Interviewer: The target is a bacterial DUF503 domain-containing protein, with this sequence: MFTGICRLDLMLHGSGSLKDKRRILKSIIEKLKNRYNVSVAEVGSNDKWQTASIGVSTVSNSRLQTDRVLDAVIRFVETDVRVEITYCHRETI

The starting design is a 68-residue minibinder: SPIDEFLEKLRAALKQVFGLSPDAAEEIIEELKEPLEEQGDDLDEEQLKAIPKVIIALIERRIRRRSQ

This is the structural model for those sequences.
Amino acid sequence: MFTGICRLDLMLHGSGSLKDKRRILKSIIEKLKNRYNVSVAEVGSNDKWQTASIGVSTVSNSRLQTDRVLDAVIRFVETDVRVEITYCHRETI
Amino acid sequence: SPIDEFLEKLRAALKQVFGLSPDAAEEIIEELKEPLEEQGDDLDEEQLKAIPKVIIALIERRIRRRSQ
Repeated sequence: MFTGICRLDLMLHGSGSLKDKRRILKSIIEKLKNRYNVSVAEVGSNDKWQTASIGVSTVSNSRLQTDRVLDAVIRFVETDVRVEITYCHRETI
Repeated sequence: SPIDEFLEKLRAALKQVFGLSPDAAEEIIEELKEPLEEQGDDLDEEQLKAIPKVIIALIERRIRRRSQ
């Protein structure tokens, strides 16, 4: 068993309010849940509209597969023009 | 035991990745410990998939409490 965990810190360039931030994050979170075998939620301070952190975790019977899922998640978020990844920290155990 | 080794690695990773305090990381470890030890090596696919869900849910719950 190999469990991946990851934190992505995001800057939300197009967000003008907490409502905009929540809409953007919900969209990203739901897309990740629908595309990948992951658990994902907002895990940072929720009182700022310009920044956010999301936490991602996944499990498989292969370290390579677990790493590939985390890679795919990161690339998916990188292609979203509404956000910028400012920091990424990940571990597979 | 393999479960003990996994939980020790997870404790370290929770602190490293999410910046959790030792107490916060320990709470997550303790929540996972009993279910994993009760099933031992006989974890089915549903139980394996629960591990990521528990980890993320507990981290999210702690963040929401502090933002109130």

Where do they meet?

Designer: Mostly on the target's strands. The binder's first helix lies against target Met1, Thr3, Ile5, Arg7, His89, Glu91 and Ile93. Its third helix covers target Ser39 to Gly44 and Gly55 to Val59. All structures and binding effects here are computed predictions, so they may be mistaken.

Interviewer: What does Ile56Lys + Ile63Leu do to the binder?

Designer: The mutant is predicted to bind much more weakly, with no reliable placement on the target. Binder Ile56 normally covers target Ser39 to Ala41 and Gly55 to Ser57, while Ile63 meets target Val43 and Gly44. Burying a charge on that uncharged patch is plausibly costly, though neither substitution is isolated.

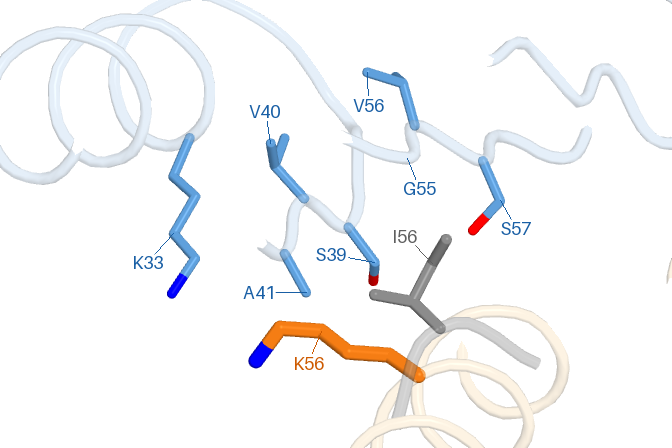
Ile56Lys near target Ser39, Ala41 and Ser57, with the old side chain gray, the new one orange and target residues blue. Only one of the repeated predictions is pictured each time, with dashes for its possible hydrogen bonds; some don't hold up in repeat predictions, and the text doesn't count them.

Interviewer: And Ile51Met, in the third helix?

Designer: Weaker binding is predicted. Isoleucine rests against target Met1, whereas methionine finds no consistent partner. The flexible chain may hold its place less well than the branched one.

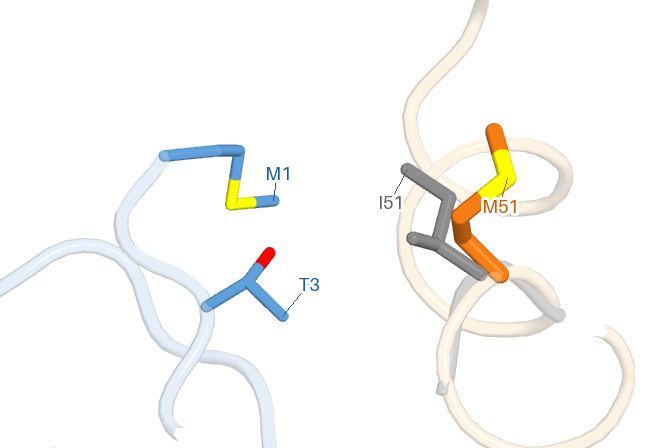
Ile51Met beside target Met1 and Thr3.

Interviewer: How about Lys9Glu + Ile55Glu?

Designer: Predicted binding is far weaker, and the pose becomes uncertain. In the baseline, binder Lys9 leans on target Ile93, and binder Ile55 grazes target Thr3, Ile5 and Ser57. A carboxylate could be hard to accommodate at either spot, but their effects cannot be separated.

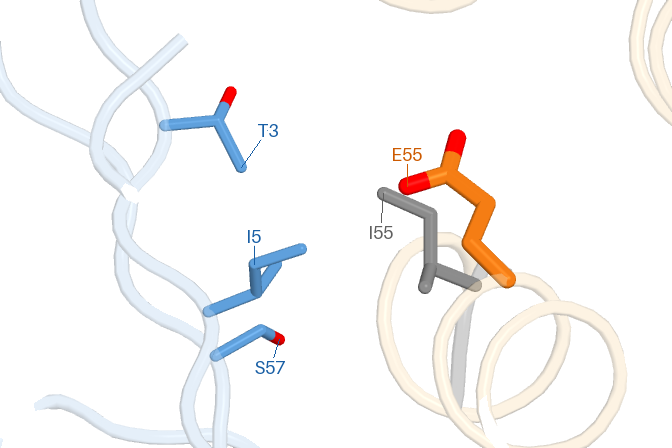
Ile55Glu with target Thr3, Ile5 and Ser57.

Interviewer: What happens with Gln16Arg, in the first helix?

Designer: It is predicted to bind more tightly and becomes the baseline. Arginine keeps glutamine's backbone hydrogen bond with target His89 and adds a salt bridge to target Glu91. Its long, positively charged side chain suits that acidic neighbour, which probably explains the gain.

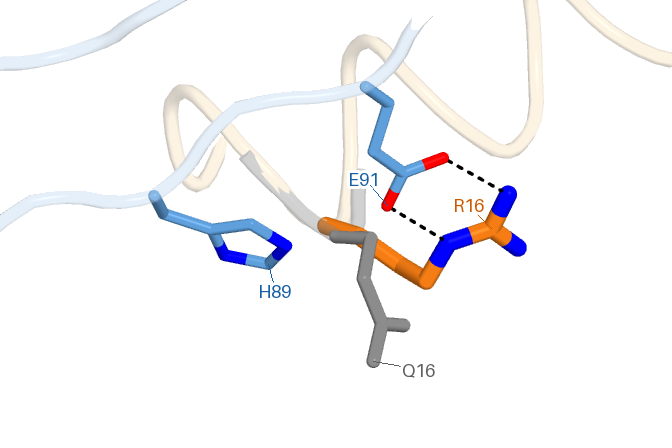
Gln16Arg beside target His89 and Glu91.

Interviewer: What about Ile55Leu?

Designer: This mutant is predicted to bind more weakly. Leucine still brushes target Ile5 and Ser57 but loses isoleucine's faint touch on Thr3. So small a contact change does not really explain the result.

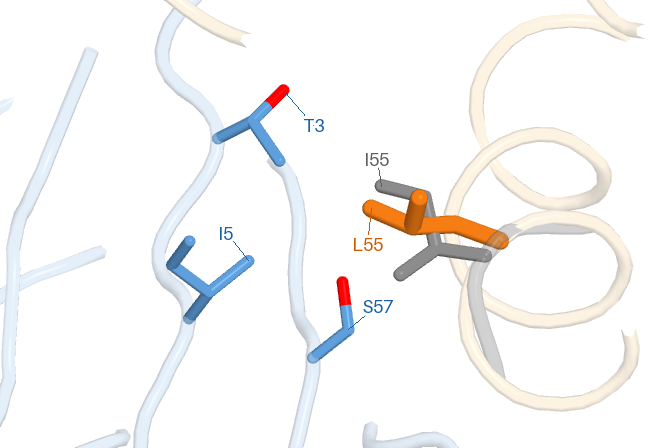
Ile55Leu with target Thr3, Ile5 and Ser57.

Interviewer: And Ile51Phe + Pro52Lys?

Designer: The pair is predicted to bind more weakly, despite added contacts. Phe51 keeps target Met1 and reaches Val59. Lys52 retains proline's contacts with target Ser57 to Val59, touches Val38, and hydrogen-bonds to Asn37 and, through backbone, Ser57. Binder Leu43 also meets target Met1. The extra bulk may fit poorly, but the contacts leave the loss unexplained.

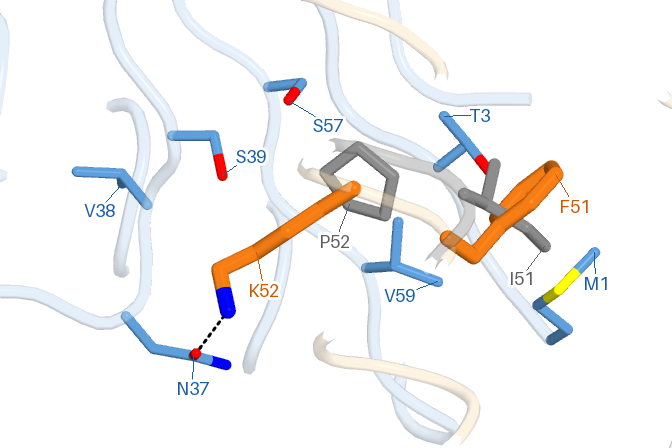
Ile51Phe + Pro52Lys near target Met1, Asn37, Val38, Ser57 and Val59.

Interviewer: Back in the first helix, what does Leu14Phe + Arg16Val do?

Designer: It is predicted to bind much more weakly. Val16 touches target His89 but gives up the hydrogen bond there and the salt bridge to Glu91. Phe14 loses leucine's slight contact with target Ile5, which binder Ala13 now meets. Losing the charge pair likely matters, though the larger ring could also contribute.

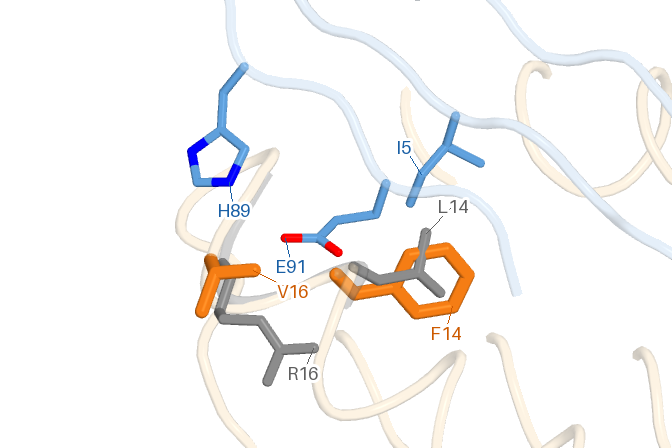
Leu14Phe + Arg16Val with target Ile5, His89 and Glu91.

Interviewer: How does Ile56Met fare?

Designer: Predicted binding is about the same, so the baseline stays. Methionine covers isoleucine's patch, including target Ser39, Ala41 and Gly55 to Ser57, missing only Val40. This shallow surface of small residues seems to accept either hydrophobic shape.

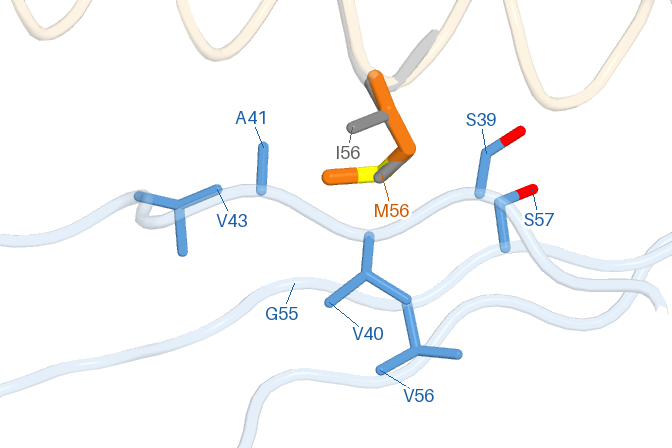
Ile56Met over target Ser39 to Ala41 and Gly55 to Ser57.

Interviewer: And Glu60Leu, one helical turn along?

Designer: The prediction is for far weaker binding. Leucine touches target Ala41 just as glutamate does, but binder Ile56 loses target Val40 and Ala41. The branched hydrophobic side chain may disturb its neighbour's seating.

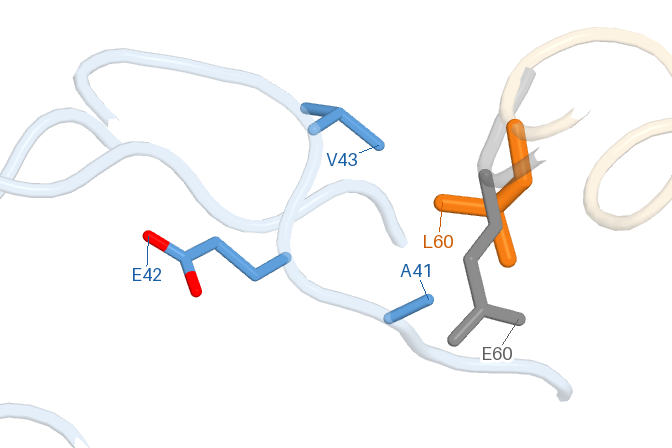
Glu60Leu beside target Ala41, Glu42 and Val43.

Interviewer: What comes of Pro52Ala + Ile56Met?

Designer: This mutant is predicted to bind more tightly, and both substitutions enter the baseline. Ala52 keeps target Thr58 and Val59 and forms a backbone hydrogen bond with Ser57, while Met56 covers isoleucine's whole patch. Binder Leu43 gains a backbone hydrogen bond with target Asn61, and binder Leu48 and Lys49 reach target Ser60 and Asn37, respectively. Binder Ile59 loses target Val43.

Since Ile56Met alone is neutral, the gain probably comes from alanine or from the pairing. Removing proline's ring frees a backbone amide and may let the helix settle closer.

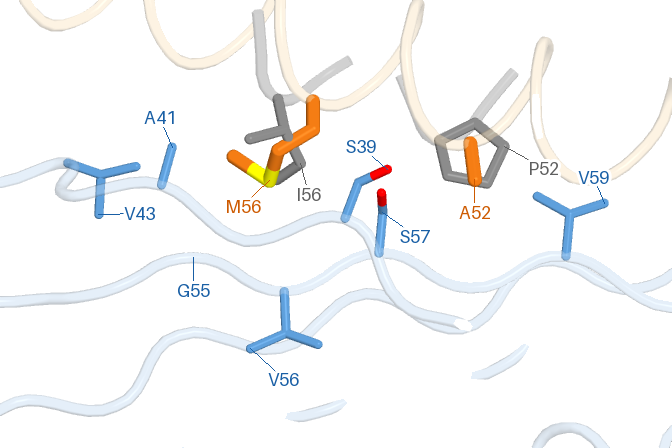
Pro52Ala + Ile56Met near target Ser39, Ala41, Ser57 and Val59.

Interviewer: Then what about Ala52Asn?

Designer: It is predicted to bind about as tightly as the baseline, which keeps alanine. Asparagine hydrogen-bonds to target Ser39 and Ser57 and still touches Thr58 and Val59. However, binder Lys53 loses its backbone hydrogen bond with target Ser39, and binder Phe18 loses target Cys6. The gains and losses may cancel.

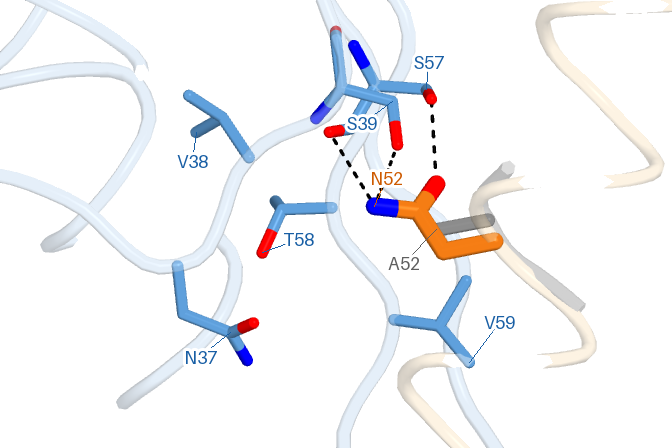
Ala52Asn among target Ser39, Ser57, Thr58 and Val59.

Interviewer: And Pro22Glu + Glu60Lys?

Designer: Little change in binding is predicted, and neither is kept. Position 22, in the second helix, has no lasting target contact either way. Lys60 only skims target Ala41 to Val43, where glutamate rests on Ala41. Binder Phe18, Lys53 and Met56 lose target Val43, Ser39 and Ala41, respectively. Set beside the leucine result, this suggests that position 60 favors a long polar side chain of either charge.

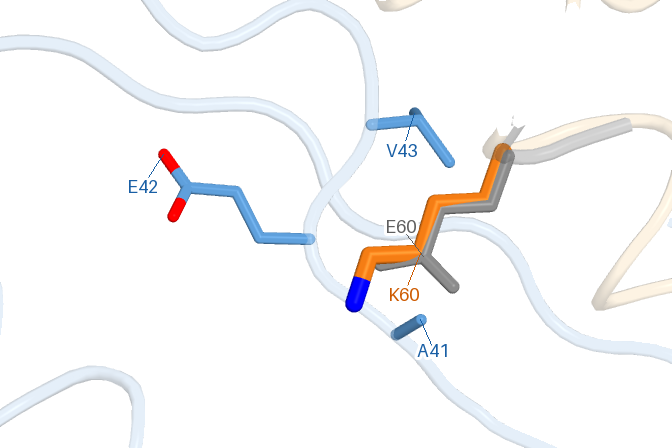
Glu60Lys beside target Ala41, Glu42 and Val43.

Interviewer: What does Val17Ile do?

Designer: Predicted binding stays level, so valine remains. Isoleucine keeps target Ile5, Arg7, His89 and Glu91, including the backbone hydrogen bond with Arg7. Both it and binder Phe18 lose target Cys6. The extra carbon seems tolerated without adding anything.

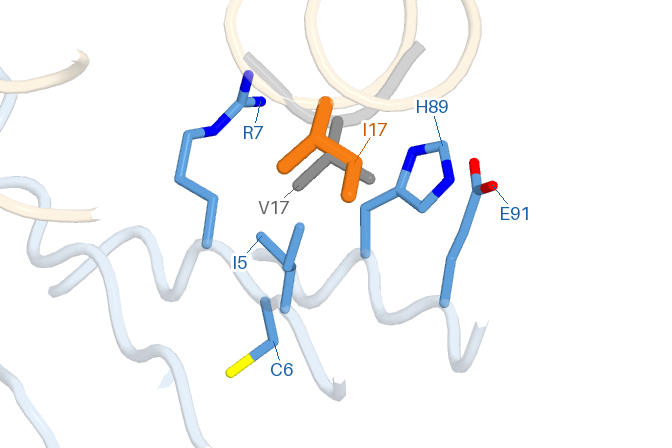
Val17Ile with target Ile5, Cys6, Arg7, His89 and Glu91.

Interviewer: And Lys53Leu?

Designer: It is predicted to bind much as before and is not carried forward. Both residues make a backbone hydrogen bond with target Ser39, so lysine's charge appears dispensable here.

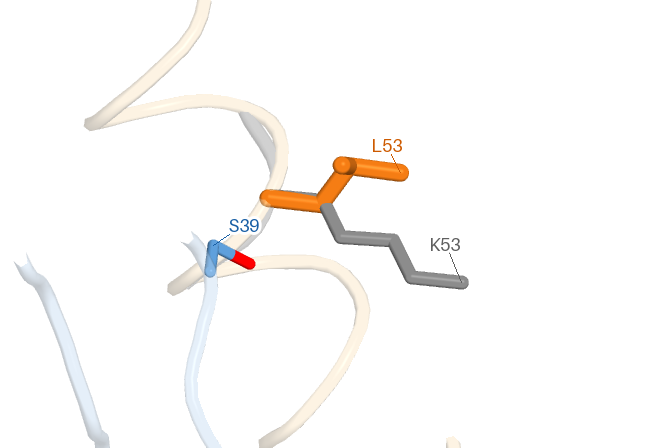
Lys53Leu beside target Ser39.

Interviewer: How about Leu10His, in the first helix?

Designer: This mutant is predicted to bind far more weakly. Histidine keeps leucine's contact with target Ile93 and adds a hydrogen bond to Thr3. But binder Phe6 loses both of those target residues, and binder Met56 loses target Val40. The polar ring may displace its neighbour at a cost the new bond cannot repay.

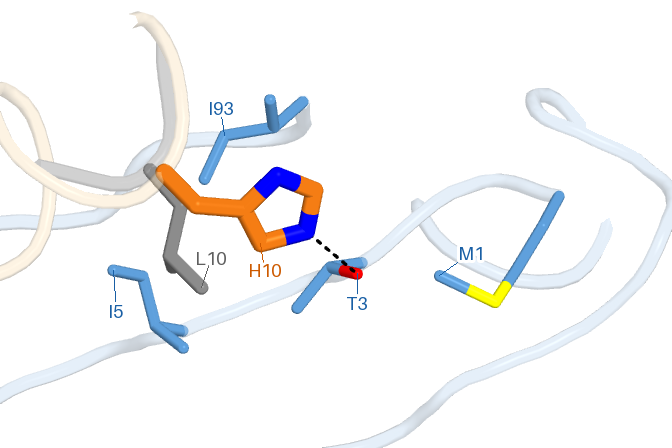
Leu10His near target Met1, Thr3, Ile5 and Ile93.

Interviewer: And Phe6His + Ile55Leu?

Designer: Tighter binding is predicted, and both join the baseline. His6 keeps phenylalanine's contacts with target Met1 and Ile93, adds Phe2, and hydrogen-bonds to Thr3. Leu55 lightly touches target Thr3, Ile5 and Ser57, where isoleucine in this baseline grazes only Thr3. Binder Leu48 gains target Asn61, while binder Leu10 loses target Ile93 and binder Ile51 loses target Met1.

Ile55Leu alone is unfavorable on an earlier baseline, so a ring that can also bond to threonine's hydroxyl is a plausible source of the gain. Still, Phe6His never appears alone, and leucine may behave differently in this setting.

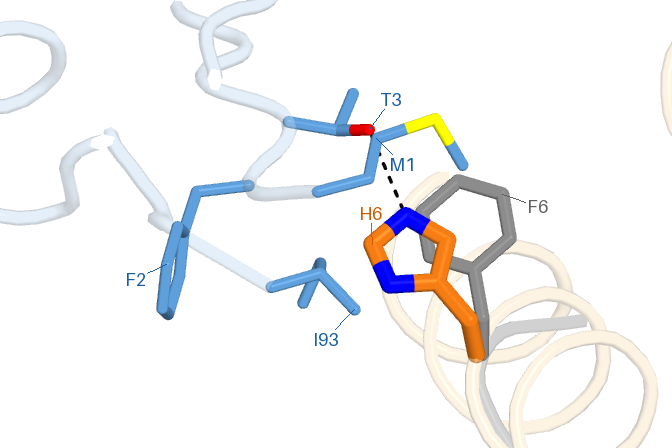
Phe6His with target Met1, Phe2, Thr3 and Ile93.

Interviewer: Which design comes out best overall?

Designer: That last mutant, carrying Phe6His + Gln16Arg + Pro52Ala + Ile55Leu + Ile56Met. It is predicted to bind much more tightly than the starting design, with a confidently modelled interface.

Its sequence is: SPIDEHLEKLRAALKRVFGLSPDAAEEIIEELKEPLEEQGDDLDEEQLKAIAKVLMALIERRIRRRSQ

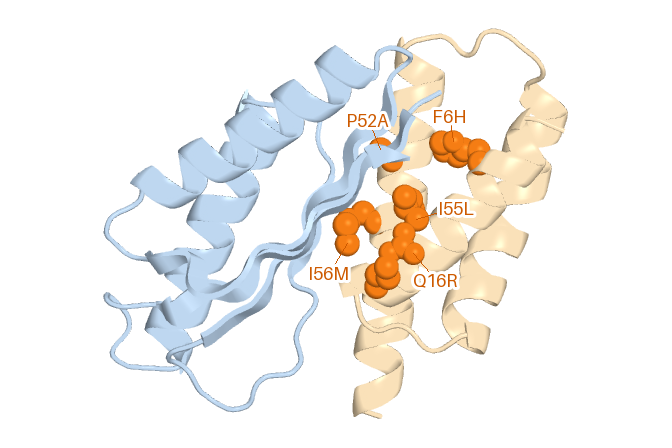
The final complex, with the target pale blue, the binder pale orange and side chains that differ from the start as orange spheres.

Interviewer: So what does this target want from a binder?

Designer: The predictions favor hydrophobic cover across the strands, with a few well-placed polar partners. In the binder's first helix, Val17 and Phe18 cover target Ile5 to Arg7, and isoleucine also serves at 17. Arginine at 16 pairs with target Glu91. Histidine at 6 bonds to target Thr3, in a design that also has leucine at 55.

In the third helix, they favor isoleucine or methionine at 56, over target Ser39 to Ala41 and Gly55 to Ser57. Position 52 suits a compact residue, alanine or asparagine, against target Ser57 to Val59. Binder Leu48 and Ile63 cover the two ends, position 51 does best as isoleucine, and 60 seems to need a polar side chain. Position 53 accepts lysine or leucine.

They argue against histidine at 10, methionine at 51 and leucine at 60. Charges at 55 or 56, bulk at 51 and 52, and removal of Arg16 also look risky, though that evidence comes from paired substitutions. An added hydrogen bond or contact is no guarantee of better predicted binding, especially when neighbouring residues lose theirs.